# Side-chain choices in a minibinder against DsrE

The target is the bacterial sulfur reduction protein DsrE, or possibly one domain of it. Its site combines hydrophobic strands with neighboring loops and helices bearing both nonpolar and charged side chains.

Target sequence: MNIEKVAFIVNETENCWQALRSAFGCMVDNLWCGVFFVGCNIEIHYSQLSEEEFREHLESFAVDFEAEIYTNVKADADKYDHVKYLSLEDMIPKIRTYQLIVPF

Starting 94-residue minibinder: SAVEEIAEFLEDSKEKALKGEVDVDEVFNVLKRLVEVAKKTDPEKAKKLEKKVNETEKEVKEAIKKSKEKIEVVPFVFVDEGGFKIIYFYFINQ

Here is the predicted structure of the unmutated complex.
Amino acid sequence: MNIEKVAFIVNETENCWQALRSAFGCMVDNLWCGVFFVGCNIEIHYSQLSEEEFREHLESFAVDFEAEIYTNVKADADKYDHVKYLSLEDMIPKIRTYQLIVPF
Amino acid sequence: SAVEEIAEFLEDSKEKALKGEVDVDEVFNVLKRLVEVAKKTDPEKAKKLEKKVNETEKEVKEAIKKSKEKIEVVPFVFVDEGGFKIIYFYFINQ
């Protein structure tokens, strides 16, 4: 099986940065990636990463690599550029368009 | 509803897992996480769905265990000092 699309499912705030880094590594290997934040806040729990640096990574991820970033928490979609809101109901069919679906 | 969408995802995941197109442990982990989120808005239906997810996982794992087909693992590895998951694929030979 040839895998081209990978979805990263994040439902624990502590894992937000790790999931994004894993998705970035996959995109360097020419995979299309989607990161889905579900039922958790987007927060950085890594002391060596500032909020400004995190926002720069989100922009690079979404714009330079054209990855998809969704959350079902509306406040986070309002807070972060390039993070789009989807309800849980609408998110699930979107997740299903991916070939590999990885929990974080 | 989100519960109905998760139920459809469960049926799709069952089919794909039996064909070796998805990793059983990973996809059922995802389904369980989605059900937990759904409990916040529709706890009664989500709890019934949770039971069905767990039962389906057992059925799928038992069916795969009886398979004589070869399992191939294709690792995707991105490793840094922060720790990352190793992503594996399983193939079922005809």
């Amino acid at each position: 099986m040839n895998i081209e699309k990978v979805a990263f499912i994040v439902n624990e705030t502590e894992n937000c940065w790790q999931a994004l880094r894993s998705a970035f590594g996959c995109m360097v290997d020419n995979l299309w990636c989607g990161v889905f934040f579900v039922g958790c806040n987007i927060e950085i729990h890594y002391s060596q990463l500032s909020e400004e640096e995190f926002r720069e990574h989100l922009e690079s991820f979404a714009v330079d690599f054209e990855a998809e970033i969704y959350t079902n928490v509306k406040a986070d979609a309002d807070k972060y550029d390039h993070v789009k809101y989807l309800s849980l109901e609408d998110m699930i069919p979107k997740i299903r368009t991916y070939q590999l679906i990885v929990p974080f | 509803s989100a519960v109905e969408e998760i139920a459809e995802f469960l049926e799709d995941s069952k089919e794909k897992a039996l064909k070796g197109e998805v990793d059983v442990d990973e996809v059922f982990n995802v389904l369980k996480r989605l059900v937990e989120v759904a409990k916040k808005t529709d706890p009664e239906k989500a709890k019934k769905l949770e039971k069905k997810v767990n039962e389906t996982e057992k059925e799928v794992k038992e069916a795969i265990k009886k398979s004589k087909e070869k399992i191939e693992v294709v690792p995707f590895v991105f490793v840094d000092e922060g720790g990352f998951k190793i992503i594996y694929f399983y193939f079922i030979n005809q």

All structures and binding outcomes here are computed, not measured in a laboratory.

Initially, the binder's first helix lies against target I92 and R96, its second against target I9 and P103, and its second strand against target F8 and L100. Each trial modifies the working design, the best so far, and is compared with it. Substitutions carry forward only where stated.

## Trial 1: V30A+V37L

Is the V30A+V37L variant a weaker or stronger partner for DsrE?

Prediction: Far weaker, it appears. Both valines sit in the binder's second helix, V30 against target I9, I101 and P103, and V37 against target V38, G39 and L88. The variant cannot be placed reliably. Alanine may leave a gap or leucine may crowd the surface, but neither is tested alone.

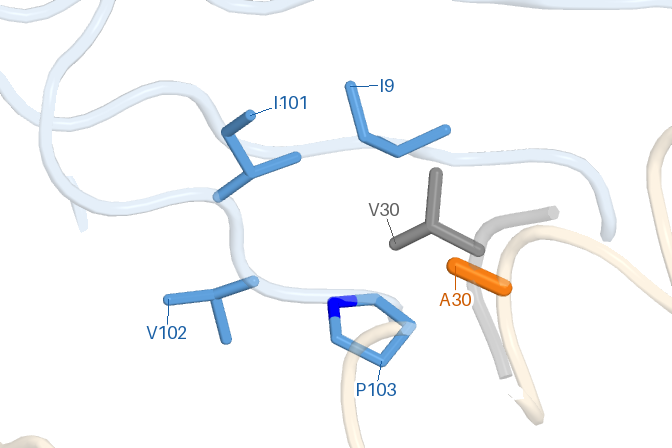
V30A overlaid on the earlier pose, with the old side chain gray, the new orange, and target I9, I101, V102 and P103 blue. These views use one predicted model apiece and draw its polar contacts as dashes; a bond that most other predictions lack is treated as absent in the text.

## Trial 2: R33I

How does the R33I variant bind compared with the working design?

Prediction: It binds more tightly. In the second helix, arginine touches target P103 and hydrogen-bonds to target N11 and the F104 backbone. Isoleucine only rests against N11, and binder D12 loses its salt bridge to target R96. These losses do not explain the gain. R33I is carried forward.

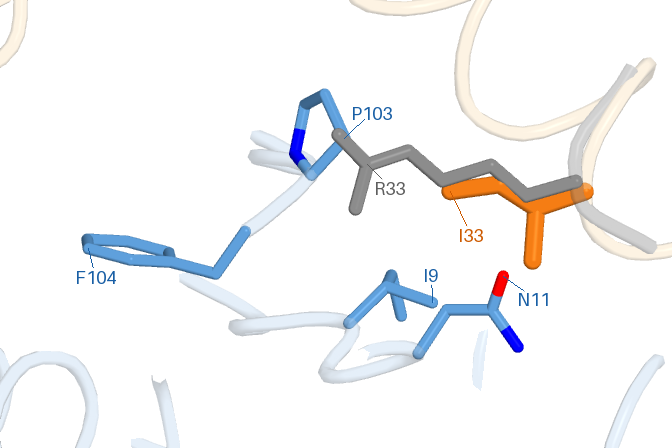
R33I with target I9, N11, P103 and F104.

## Trial 3: E8D+K85R

Is E8D+K85R likely to reinforce the interaction?

Prediction: No, it is likely left as is. In the first helix, the shorter aspartate keeps its charge but only grazes target R96, giving up a salt bridge. In the second strand, lysine brushes target Q18 and S22, whereas arginine finds no lasting partner. The binder shifts, and its I87 leaves target F104.

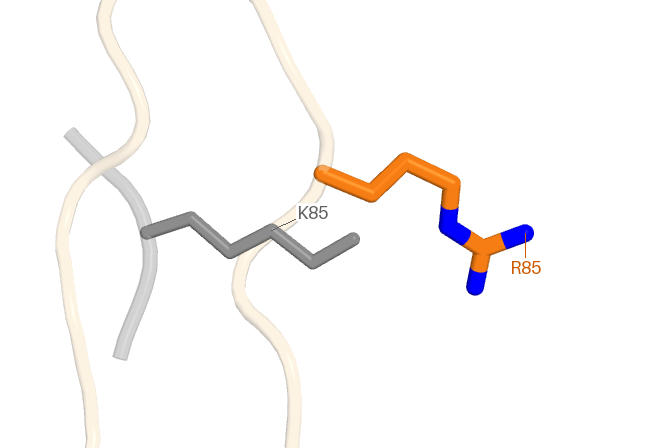
K85R, with the old binder overlaid on the new pose and no target residue close enough to draw.

## Trial 4: F91Y

Does F91Y make a better, worse or equivalent binder?

Prediction: Equivalent. Phenylalanine in the second strand leans on target L100, while the more polar tyrosine makes no stable contact. That hydrophobic contact therefore seems to contribute little.

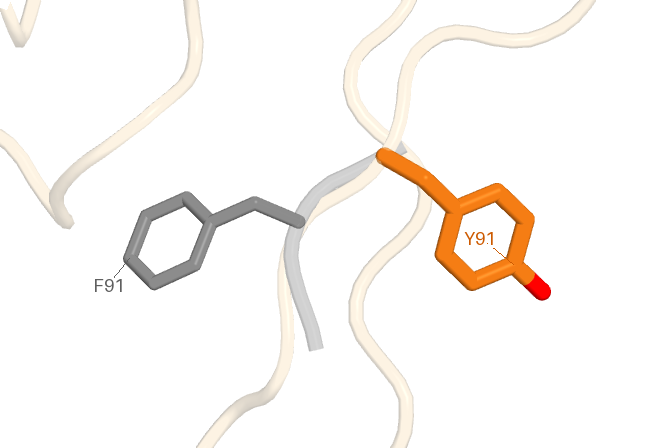
F91Y, with the old binder overlaid on the new pose and no target residue in range.

## Trial 5: P75K+I87P

Is the P75K+I87P variant a weaker or stronger partner?

Prediction: Stronger, it appears. Binder position 75, in the first strand, stays off the target with either residue. In the second strand, position 87 trades target F8 and F104 for S22. Binder V74 now reaches target I3, and binder F76 reaches target V6 and F8, suggesting that the strands settle differently and bury more nonpolar surface. Neither substitution is isolated here, and both are kept.

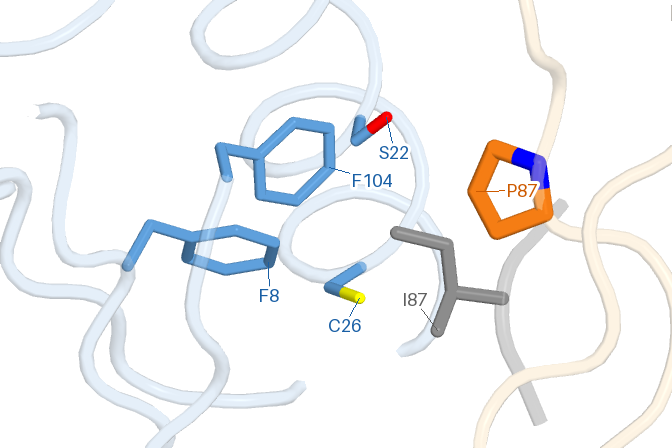
I87P with target F8, S22, C26 and F104.

## Trial 6: E21V+Q94I

How does E21V+Q94I compare with the working design in binding?

Prediction: It binds about as well. Binder loop position 21 touches target M1 as either glutamate or valine, and the binder's last residue remains unengaged. Extra hydrophobicity at these positions apparently finds nothing new to cover.

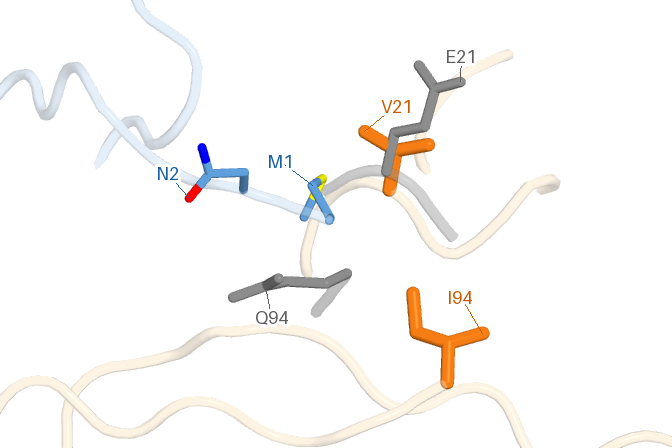
E21V+Q94I with target M1 and N2.

## Trial 7: F91Y

Is F91Y likely to reinforce the interaction in the current working design?

Prediction: No, it likely changes little. This time neither ring at binder position 91 holds a contact, so the added hydroxyl has no evident partner on the target. Binder F76 loses target F8 without apparent cost.

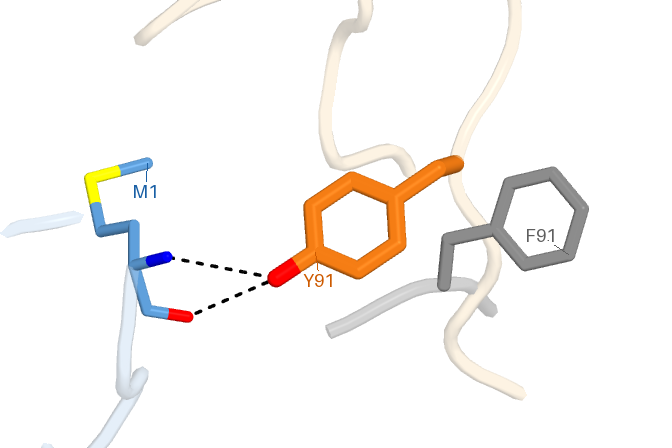
F91Y with target M1.

## Trial 8: E8W

Is the E8W variant a better binder, a worse one, or equivalent?

Prediction: Equivalent. The first-helix glutamate pairs with target R96. Tryptophan can stack against arginine, but here it only skims that side chain, suggesting that the lost salt bridge is dispensable.

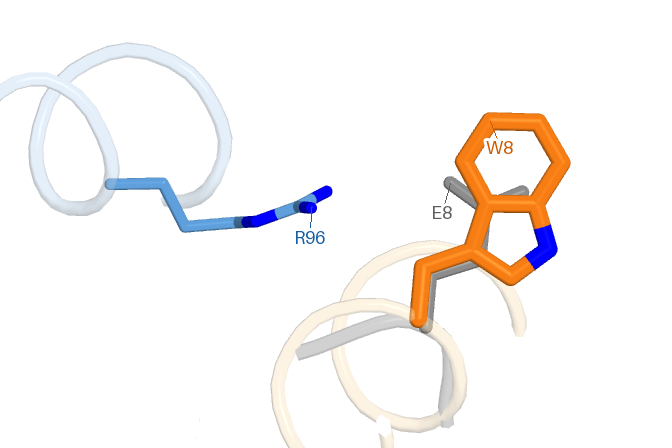
E8W with target R96.

## Trial 9: E81N+K85R

Does E81N+K85R give a weaker or stronger partner?

Prediction: Apparently neither. Binder loop position 81 has no persistent contact, whether charged or neutral. At binder position 85, arginine lies against target Q18 as lysine does, preserving a long, positive side chain.

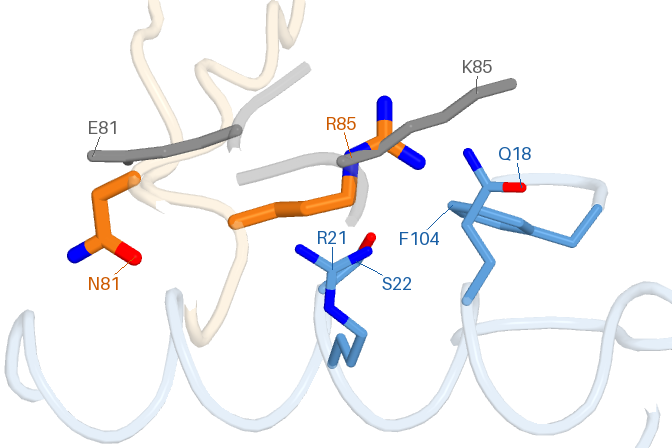
E81N+K85R with target Q18, R21, S22 and F104, the old binder overlaid on the new pose.

## Trial 10: K85D+I92R

How does the K85D+I92R variant bind relative to the working design?

Prediction: It binds much as the working design does. Binder position 85 moves from target Q18 to R21, whose charge should suit aspartate, although no salt bridge appears. Farther along the binder's second strand, position 92 engages the target in neither form.

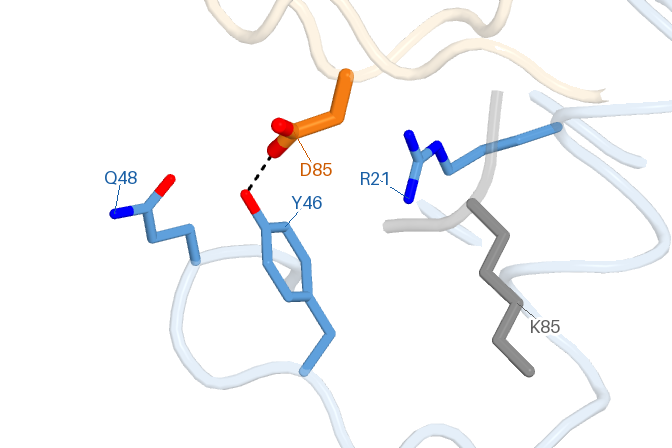
K85D with target R21, Y46 and Q48, the old binder overlaid on the new pose.

## Trial 11: E8D+I92V

Is the interaction likely to be reinforced by E8D+I92V?

Prediction: No, it likely stays as it is. Aspartate again seems too short to maintain glutamate's salt bridge with target R96. Trimming binder I92 to valine neither removes nor adds a contact.

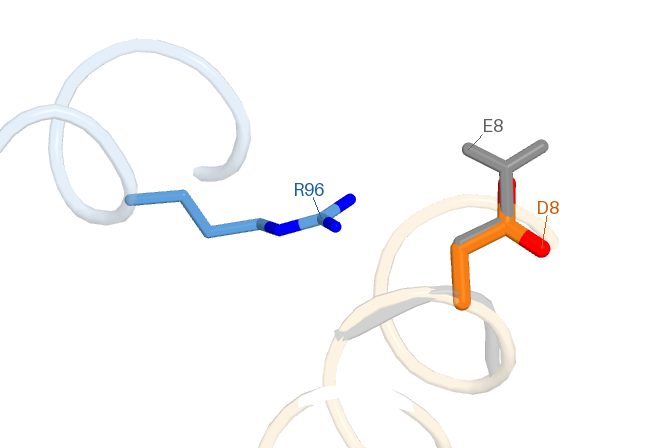
E8D with target R96.

## Trial 12: I6D+N93G

Does I6D+N93G yield a better, worse or equivalent binder?

Prediction: A far worse binder. Binder I6, in the first helix, sits against target I92, while binder N93, in the second strand, has no regular partner. No dependable bound arrangement emerges for the variant. Placing a charge against a hydrophobic surface is the likelier cause, though glycine could also loosen the strand.

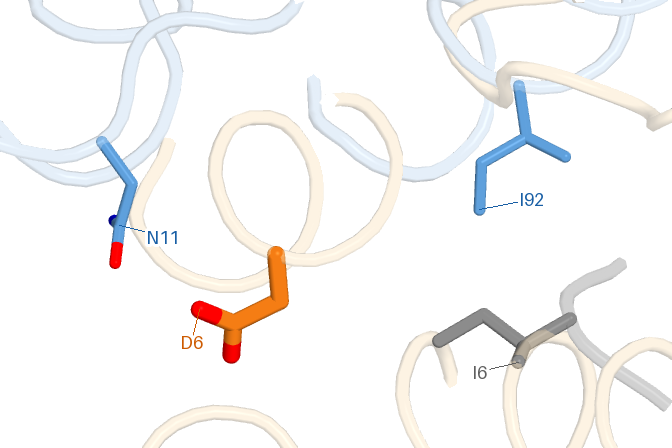
I6D overlaid on the earlier pose, with target N11 and I92.

## Trial 13: V22S+K85H

Is the V22S+K85H variant a weaker or stronger partner?

Prediction: Apparently neither. Serine in the binder's loop gives up only valine's glancing contact with target Q99. Histidine retains lysine's contact with target Q18 and adds R21, further suggesting that this spot accepts varied polar side chains.

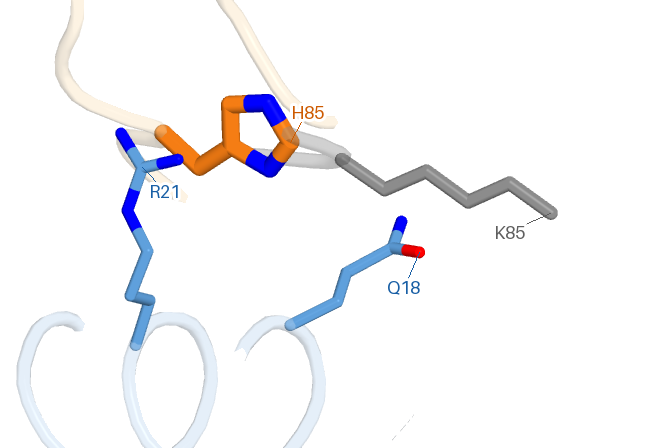
K85H with target Q18 and R21, the old binder overlaid on the new pose.

## Trial 14: V30S

How tightly does the V30S variant bind beside the working design?

Prediction: About as tightly. Valine nestles against target I9, I101 and P103, whereas the smaller, polar serine merely brushes these and V102. Binder V74 loses target I3, but binder L34 gains target V38 and I95, perhaps compensating. This tolerance casts suspicion on V37L in trial 1, although the designs differ elsewhere.

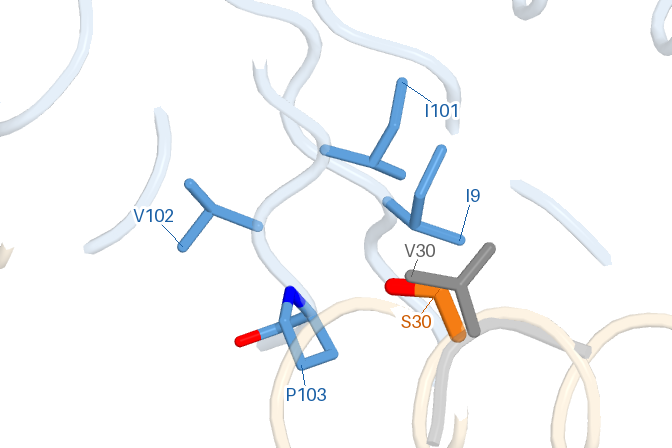
V30S with target I9, I101, V102 and P103.

## Trial 15: N29K+F89Q

Is N29K+F89Q likely to reinforce the interaction?

Prediction: Yes, it is likely reinforced. Second-helix position 29 touches target P103 before and after, and second-strand position 89 has no firm contact either way. The changes lie elsewhere: binder F76 exchanges target F8 and V102 for L31, binder F78 gains target C26, and binder D80 forms a salt bridge with target R21. The benefit may come indirectly from repositioned strands, and cannot be assigned to either substitution. Both are carried forward.

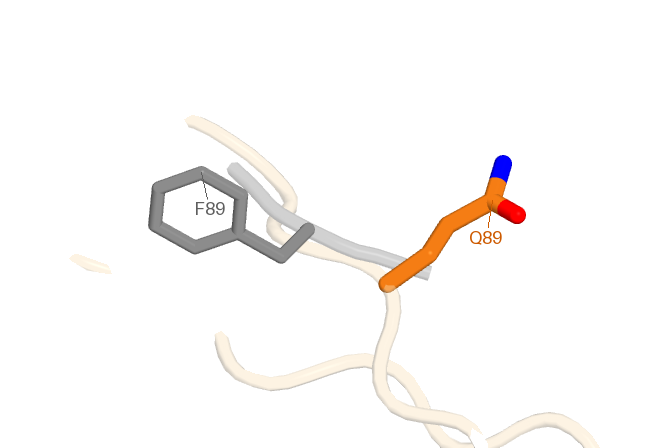
F89Q, with the old binder overlaid on the new pose and no target residue near enough to show.

## Trial 16: I33R+K85N

Is the I33R+K85N variant a better, worse or equivalent binder?

Prediction: Equivalent. Arginine keeps isoleucine's contact with target N11 and adds a salt bridge to target E12, while binder L34 gains target V38. Asparagine removes lysine's positive charge beside target R21, keeps the hydrogen bond to Q18 and adds others to R21 and S22. Given trial 2, the substitutions might offset each other, or isoleucine's advantage may depend on its surroundings.

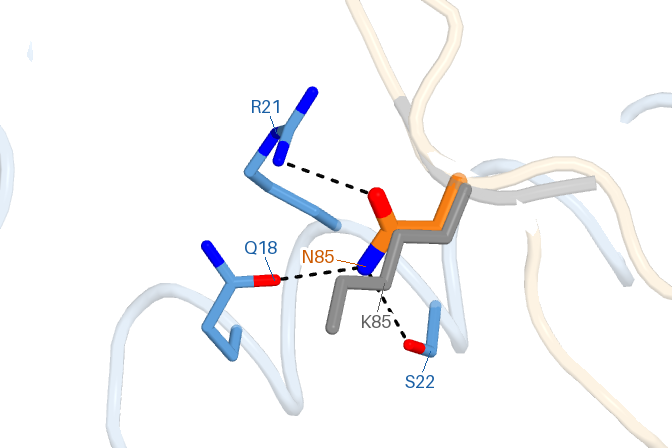
K85N with target Q18, R21 and S22.

## Trial 17: P87M

Does P87M give a weaker or stronger partner?

Prediction: Weaker, it appears. The binder's proline now fits against target G25 and C26, but methionine makes no sustained contact. Binder F76 also loses target C26 and L31, and binder F84 loses target F24. Proline's compact ring and restricted backbone plausibly hold this region against the target helix.

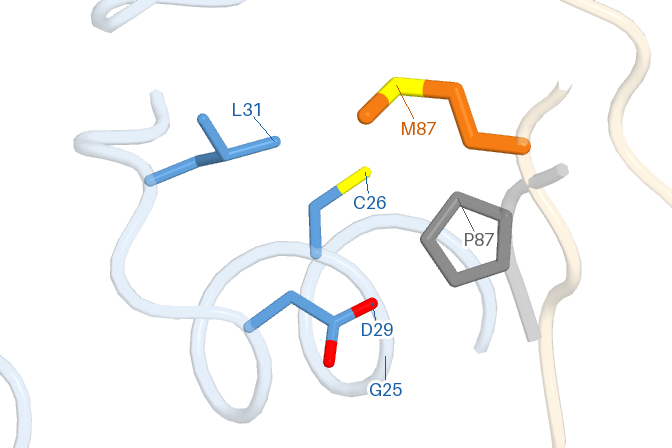
P87M with target G25, C26, D29 and L31.

## Trial 18: E5R+F76L

How does the E5R+F76L variant bind compared with the working design?

Prediction: It binds about equally well. In the first helix, arginine keeps glutamate's contacts with target E89, I92 and P93, turning a like-charge pairing with E89 into a salt bridge. In the first strand, the smaller leucine keeps target L100 but trades I3, C26 and L31 for V6. Binder D12 gains contact with target R96, and binder F78 loses target F104. Better charge matching may balance poorer packing.

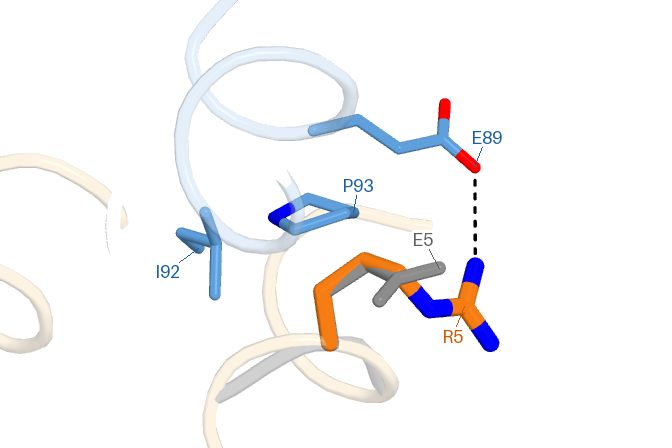
E5R with target E89, I92 and P93.

## The resulting design

The best design combines R33I+P75K+I87P+N29K+F89Q. It is predicted to bind far better than the start, with a confidently modelled interface.

Final sequence: SAVEEIAEFLEDSKEKALKGEVDVDEVFKVLKILVEVAKKTDPEKAKKLEKKVNETEKEVKEAIKKSKEKIEVVKFVFVDEGGFKIPYQYFINQ

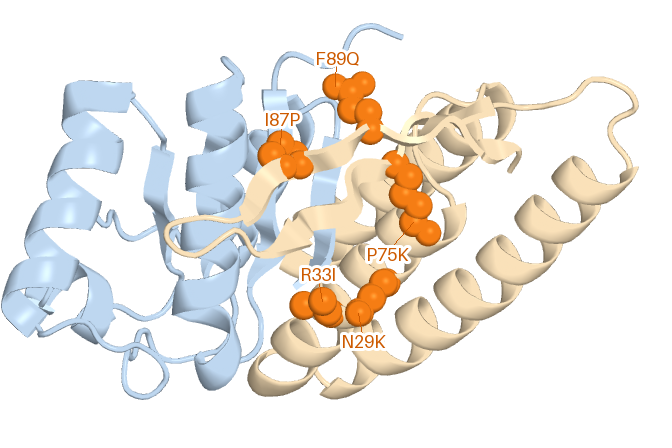
The final complex, with the target pale blue, the binder pale orange and side chains that differ from the start as orange spheres.

## What DsrE wants from a binder

On the binder's helices, the predictions favor nonpolar side chains: I6 and F9 against target I92, and a compact V37 against target V38, G39 and L88. Isoleucine suits binder position 33, though its advantage over arginine is isolated only in the starting design. Position 30 accepts valine or serine.

On the binder's strands, they favor P87 against target G25 and C26. Nearby, binder F76, F78 and F84 cover largely hydrophobic surface, and binder D80 pairs with target R21, although none of these is tested alone. Binder position 85 accepts varied polar residues, and the salt bridge from binder E8 appears optional.

The predictions argue against methionine at binder position 87 and against the pairs I6D+N93G and V30A+V37L, where the suspected hazards are buried charge at position 6 and added bulk at position 37.